# Mutating a nanobody against a BlaI/MecI/CopY family regulator

The target, a BlaI/MecI/CopY family transcriptional regulator from an unclassified Thalassotalea: MTNNVLAKIKLPTDTELELLNILWQLGPATVRQVHENLSDYHPMGYTSVLKLLQIMHTKGLVLRDEDNRAHVYMTVASRAQIQAQVIADVTSKAFAGCHKQLILQTLSQIDCEQSKADIVDILRQQLTEPA

The starting nanobody: QVQLQESGGGLVQPGGSLRLSCTASESTKNILTMGWYRQISGKERELVARIWIADGGTDYSDSVKGRFTITRDNTKNTVYLQMNSLKRGDTAVYYCNAAVIRGSYLRRIWGQGTQVTVSS

Modelled complex:
Amino acid sequence: MTNNVLAKIKLPTDTELELLNILWQLGPATVRQVHENLSDYHPMGYTSVLKLLQIMHTKGLVLRDEDNRAHVYMTVASRAQIQAQVIADVTSKAFAGCHKQLILQTLSQIDCEQSKADIVDILRQQLTEPA
Amino acid sequence: QVQLQESGGGLVQPGGSLRLSCTASESTKNILTMGWYRQISGKERELVARIWIADGGTDYSDSVKGRFTITRDNTKNTVYLQMNSLKRGDTAVYYCNAAVIRGSYLRRIWGQGTQVTVSS
């Protein structure tokens, strides 16, 4: 995990992350396509989406298509890259850098016992079967 | 200029498998993603799968998740789409796509398209 794209990515706000999730799902998308896919949890008008995508472009979170007639945007980073940065930030700020405490707290918040069992099985496999 | 050469595709029965490949004409460090879009007759082109070249991260549409796998061979500038458990609804023209960084912009490069037909 040592490329320049990851090193330049700033941590997204909650609303920025919602727009990134839409762009990861749709691929490159117009402002209107992003606006139409907003959840009811983050309602925004068209102009607010446009302004936020412009801010995100300035921050390096998105790129705009050079042949864009309708302001098509695409994410700079993969979902995995942003997830890694969010996890690193939370671990540093809320868990004093302790990954063990983060993992234990995450597991304690999973209500479904089958989901916990599935996660434990995946971890066991990873620890006993190197990549 | 980056050009994409596609291969694979064809006719297969439901439940069958196909593997598509797409090779970029030149190695460039400016390729951000490579992947596949498809156009089902009468519908808009939609993302199927893509892979970030730098870290190998992947995205899949919900309709193919668990059945399709995108992989890369960086030594050959090639990505592959393994399509398993094919359904009649997967019938479409599949387009390889590369997103190339040009300064503060991106450029989308498309292949010629490959027909995949799932029919009994």

The site spanned the target's strands at L63–D65 and V72–T75, with neighboring loops and helices. The nanobody's CDR3 lay along L63–E66, CDR1 met M74 and V76, and CDR2 reached A77–Q81. Numbering is sequential along each chain, not by an antibody scheme.

All structures and binding outcomes here were computed, and none was checked by experiment. Each design was compared with its parent, the best design up to that point.

## I101V/R108Q

This CDR3 pair was predicted to improve binding. V101 still packed on target L63, while Q108 stayed against P28 but gave up arginine's salt bridge to D65. Binder S104 gained hydrogen bonds to H57 and the R64 backbone, which may have outweighed that loss. Neither mutation was tested alone, and both were carried forward.

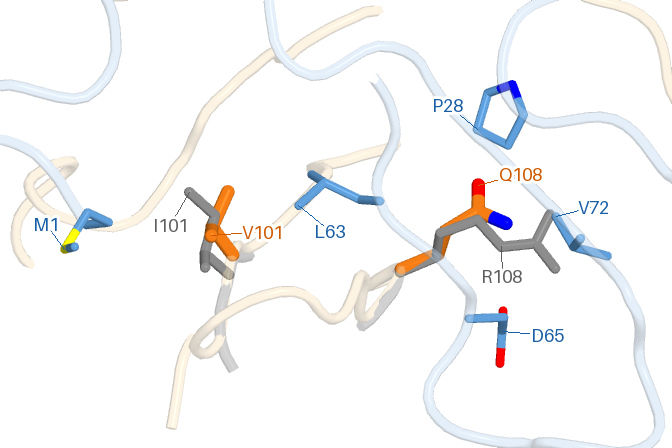
I101V/R108Q near target P28, L63 and D65, with old side chains gray, new ones orange and target residues blue. Each close-up shows one of several predicted models, with close polar atoms joined by dashes; a bond that most other predictions lack is treated as absent in the text.

## A99V

With A99V in CDR3, predicted binding was essentially unchanged. Valine packed on target M74 as alanine had, and contacts gained nearby came with losses elsewhere. The parent stayed.

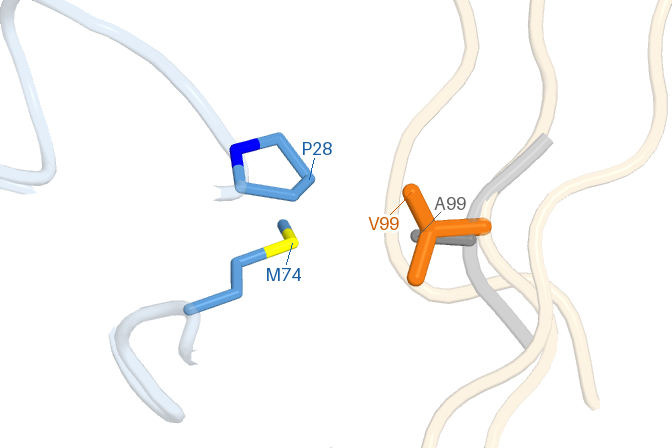
A99V with target P28 and M74.

## W52Y

W52Y, in CDR2, was predicted to impair binding. Tryptophan had covered target M74 through S78. Tyrosine hydrogen-bonded to T75 but packed only on A77 and S78, suggesting that the broader ring was worth more than the new bond.

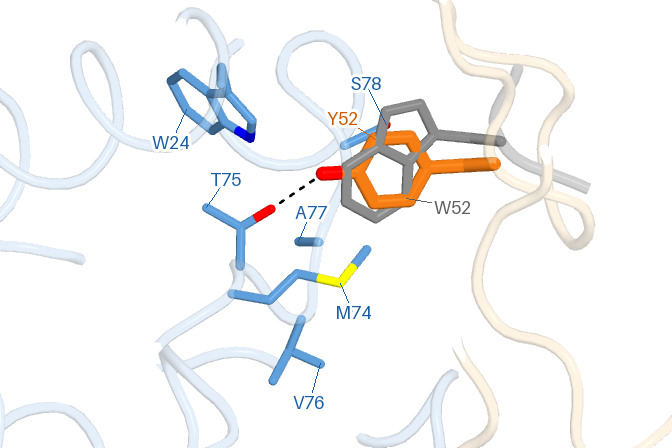
W52Y beside target M74–S78.

## N30F

Placing phenylalanine at CDR1 position 30 was predicted to diminish binding. Neither side chain touched the target steadily, so direct contacts do not explain this. Elsewhere, binder R102 lost its salt bridge to E66, and framework L47 left target L26.

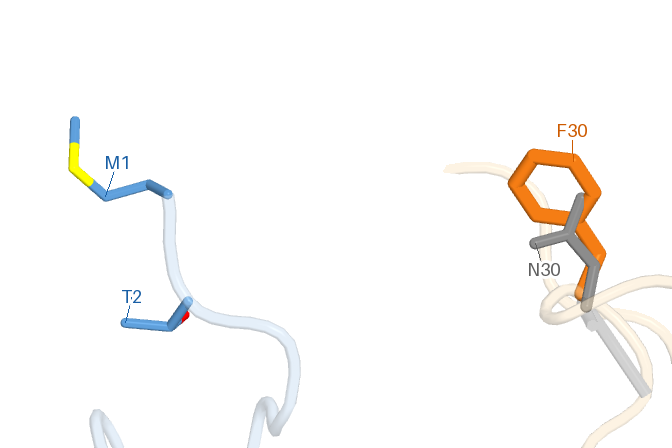
N30F with target M1 and T2.

## N30I/L106D

Together, these were predicted to impair binding severely, and no reliable complex emerged. CDR3's L106 had packed on target P28 and M74, with backbone hydrogen bonds to R64 and E66. Burying a carboxylate there, near acidic D65, would probably be costly, although N30I may have contributed.

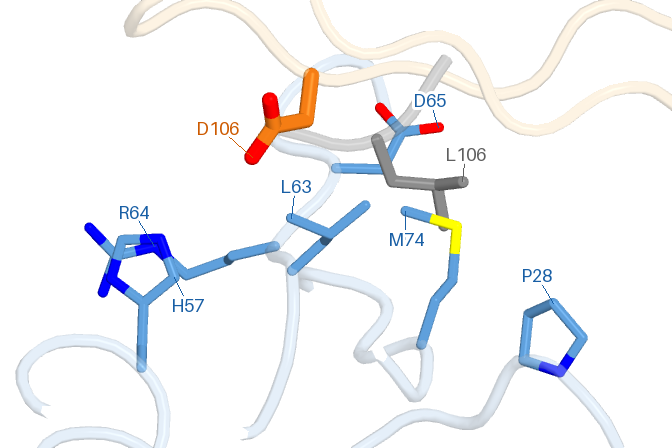
L106D amid target P28, L63–D65 and M74.

## L32W/Y105K

This combination was predicted to diminish binding sharply, leaving the nanobody without a dependable placement. In the parent, CDR1's L32 rested on target M74 and V76, and CDR3's Y105 lay against R64 and E66. Tryptophan may have been too bulky, and lysine removed an aromatic face, but their effects could not be separated.

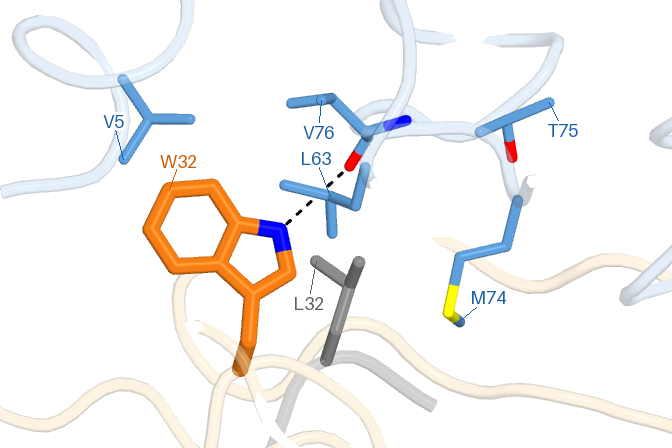
L32W near target L63, M74 and V76.

## W52F/Y105T

Shrinking both aromatics was predicted to impair binding. F52 retained target A77 and S78 but lost M74–V76. T105 only grazed the strand where tyrosine had packed and hydrogen-bonded, and neighboring S104 lost hydrogen bonds to H57 and R64. Reduced coverage at either position could account for the result.

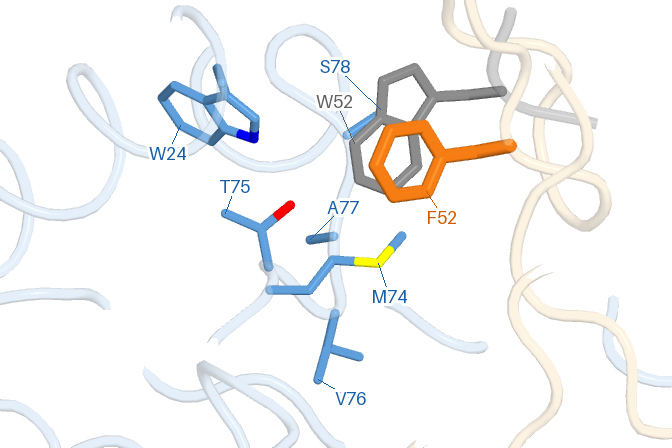
W52F beside target M74–S78.

## R102M

R102M, in CDR3, was predicted to diminish binding. Arginine had formed a salt bridge with target E66, whereas neutral methionine found no lasting partner. Backbone bonds from binder S104 and L106 also disappeared, so the charge may have helped seat the loop.

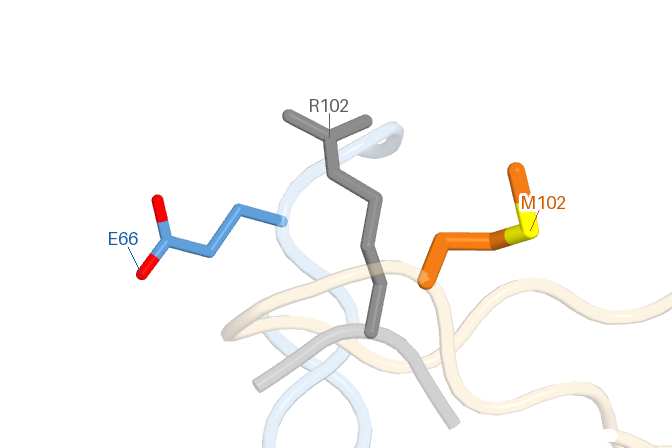
R102M with target E66.

## K29R/A99I

This pair left predicted binding about the same, and the parent was retained. Position 29 in CDR1 made no steady contact with either basic side chain. I99 packed on target M74, as alanine and valine had.

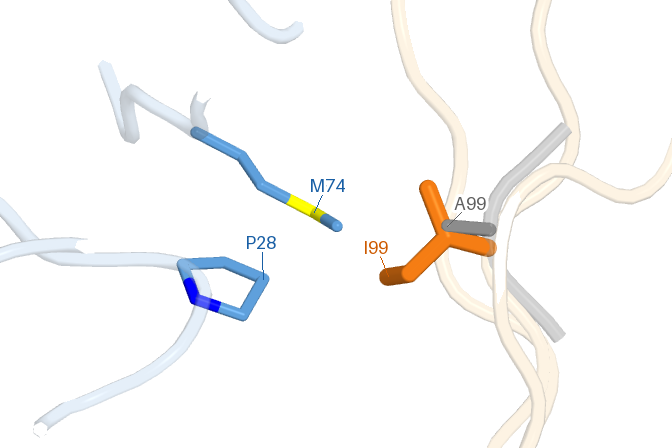
A99I with target P28 and M74.

## R107K

Although it preserved the charge, R107K in CDR3 was predicted to impair binding. Arginine had only brushed target E66, and lysine only brushed D65. The effect may have been indirect, since binder R102 and L106 lost bonds to E66, and S104 lost one to H57.

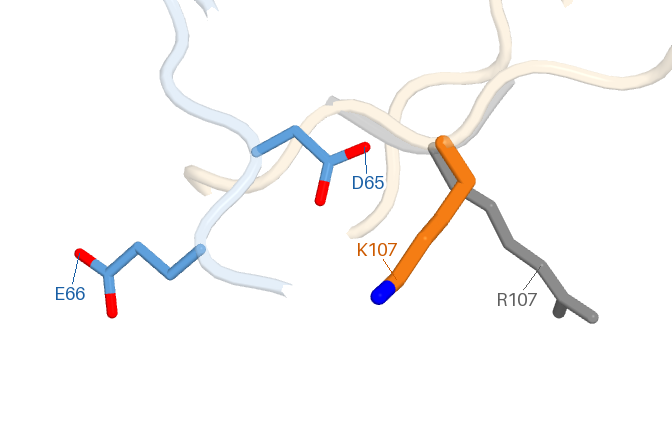
R107K near target D65 and E66.

## D55L

The CDR2 mutation D55L was predicted to diminish binding. Leucine kept aspartate's packing on target Q81 but could not accept its hydrogen bond from S78. This spot appeared to suit a polar side chain.

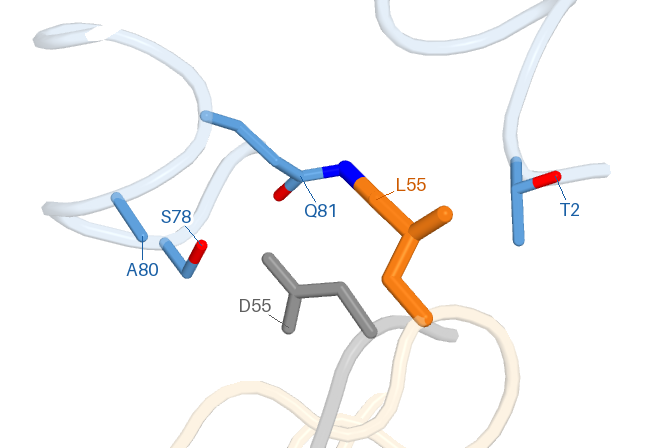
D55L near target S78, A80 and Q81.

## L32F

On its own, L32F was predicted to impair binding drastically, and no convincing bound arrangement was found. Leucine had fitted against target M74 and V76. Since both phenylalanine and tryptophan accompanied a collapse, this space probably could not accommodate a rigid ring.

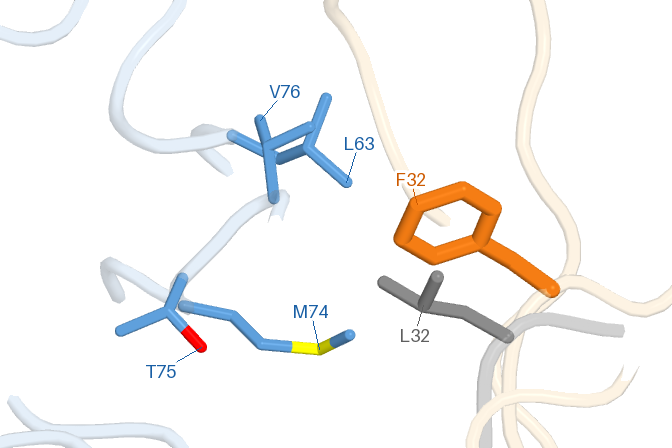
L32F near target L63, M74 and V76.

## D59Y/R102H

These mutations were predicted to diminish binding. In CDR2, Y59 packed on target W24, Q25 and R79, where aspartate had only skimmed W24. However, H102 lost the E66 salt bridge, and binder W52 slipped off T75 and V76. The loss at 102 echoed R102M, but D59Y's own effect remained unknown.

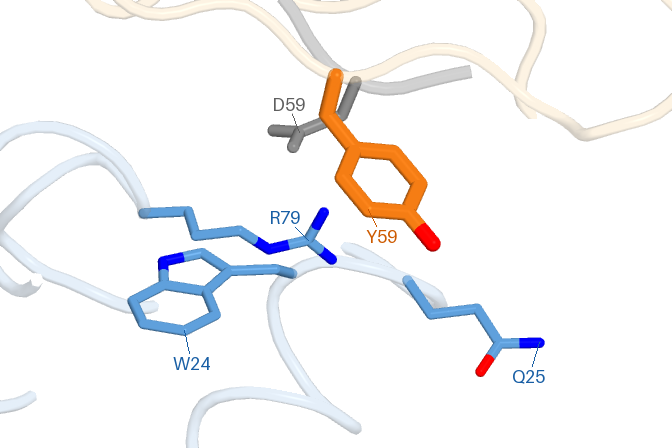
D59Y near target W24, Q25 and R79.

## L32K/A99V

This pair was predicted to boost binding and became the parent. K32 kept leucine's packing on target M74 and V76, reached L63, and hydrogen-bonded to the V76 backbone. Lysine's slender, flexible chain can lie on a hydrophobic surface while its amine finds a carbonyl. V99 remained on M74. Because A99V alone had changed little, K32 was the likelier cause, though it may have needed the valine.

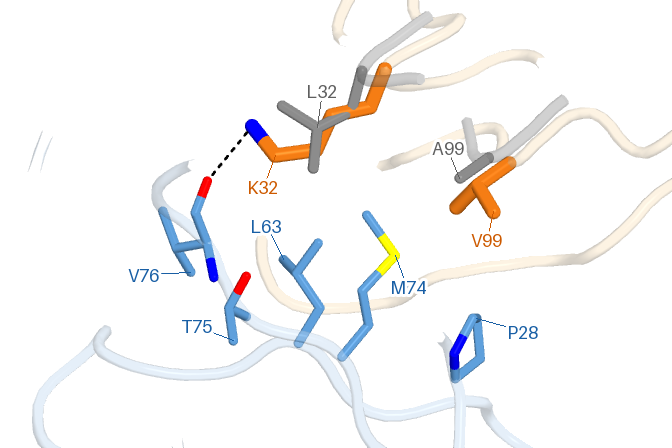
L32K/A99V near target L63, M74 and V76.

## Y105E

Glutamate at 105 was predicted to impair binding. Tyrosine had packed on target H57, R64 and E66. Its replacement gave up that packing and brought negative charge close to E66 and D67, where repulsion was likely.

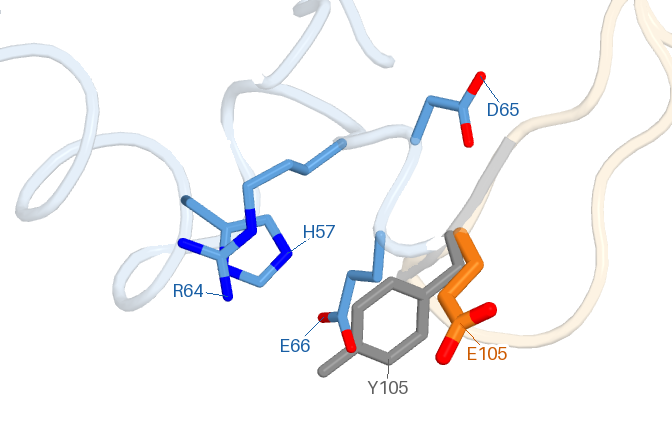
Y105E near target H57 and R64–E66.

## L106F

L106F was predicted to improve binding and was carried forward. Phenylalanine kept leucine's packing on target L63–D65 and M74, and added P28, V72 and Y73. A backbone hydrogen bond to E66 joined the one to R64, and binder R107 formed a salt bridge with E66. The ring appeared to fill this largely hydrophobic patch more completely.

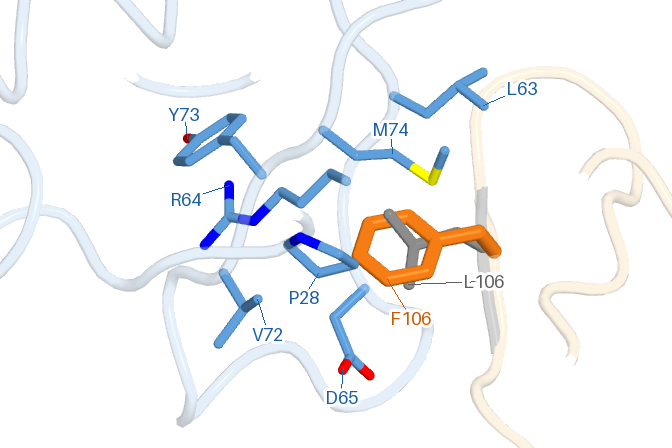
L106F amid target P28, L63–D65 and V72–M74.

## T28I/V99I

Predicted binding held level with T28I/V99I, so neither was kept. Position 28 in CDR1 had no steady contact before or after. I99 packed on target M74 like valine, again suggesting tolerance for aliphatic side chains of different sizes.

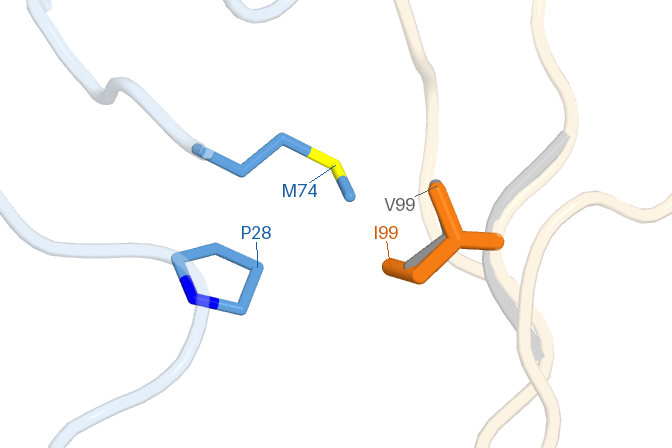
V99I with target P28 and M74.

## W52Y/Y105Q

This double mutation was predicted to diminish binding. Y52 again hydrogen-bonded to target T75, but of tryptophan's packing on T75, A77 and S78, only S78 remained. Q105 kept E66 and lost H57 and R64. W52Y had already been unfavorable alone, so glutamine's share was uncertain.

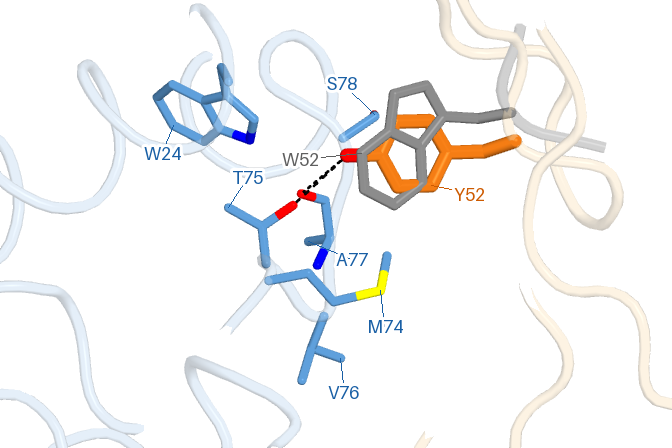
W52Y beside target M74–S78.

## The resulting nanobody

The best design carried L32K/A99V/I101V/L106F/R108Q. It had a confidently modelled interface and was predicted to bind far better than the start.

Its sequence: QVQLQESGGGLVQPGGSLRLSCTASESTKNIKTMGWYRQISGKERELVARIWIADGGTDYSDSVKGRFTITRDNTKNTVYLQMNSLKRGDTAVYYCNAVVVRGSYFRQIWGQGTQVTVSS

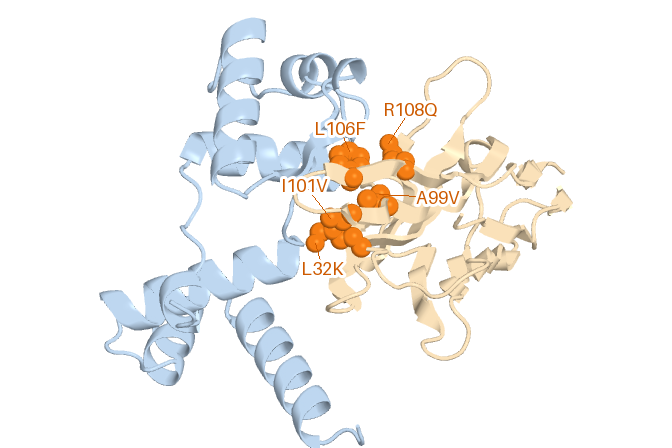
The final complex, with the target pale blue, the binder pale orange and side chains that differ from the start as orange spheres.

## What this target wants from a binder

The predictions favored a CDR3 whose backbone paired with target R64 and E66, with S104 bonding to H57 and F106 covering the patch around P28, L63 and M74. They preferred tyrosine at binder position 105 and arginine at 102 and 107, near the acidic D65 and E66, although R102's salt bridge did not persist in the final model. Aliphatic residues suited 99 and 101, facing M74 and L63.

Outside CDR3, they favored a slender hydrogen-bond donor at 32, reaching the V76 backbone, a broad tryptophan at 52 across T75–S78, and aspartate at 55 to bond with S78.

They argued against aromatic rings at 32, phenylalanine at 30, smaller rings at 52, leucine at 55, and negative charge at 105 and probably 106.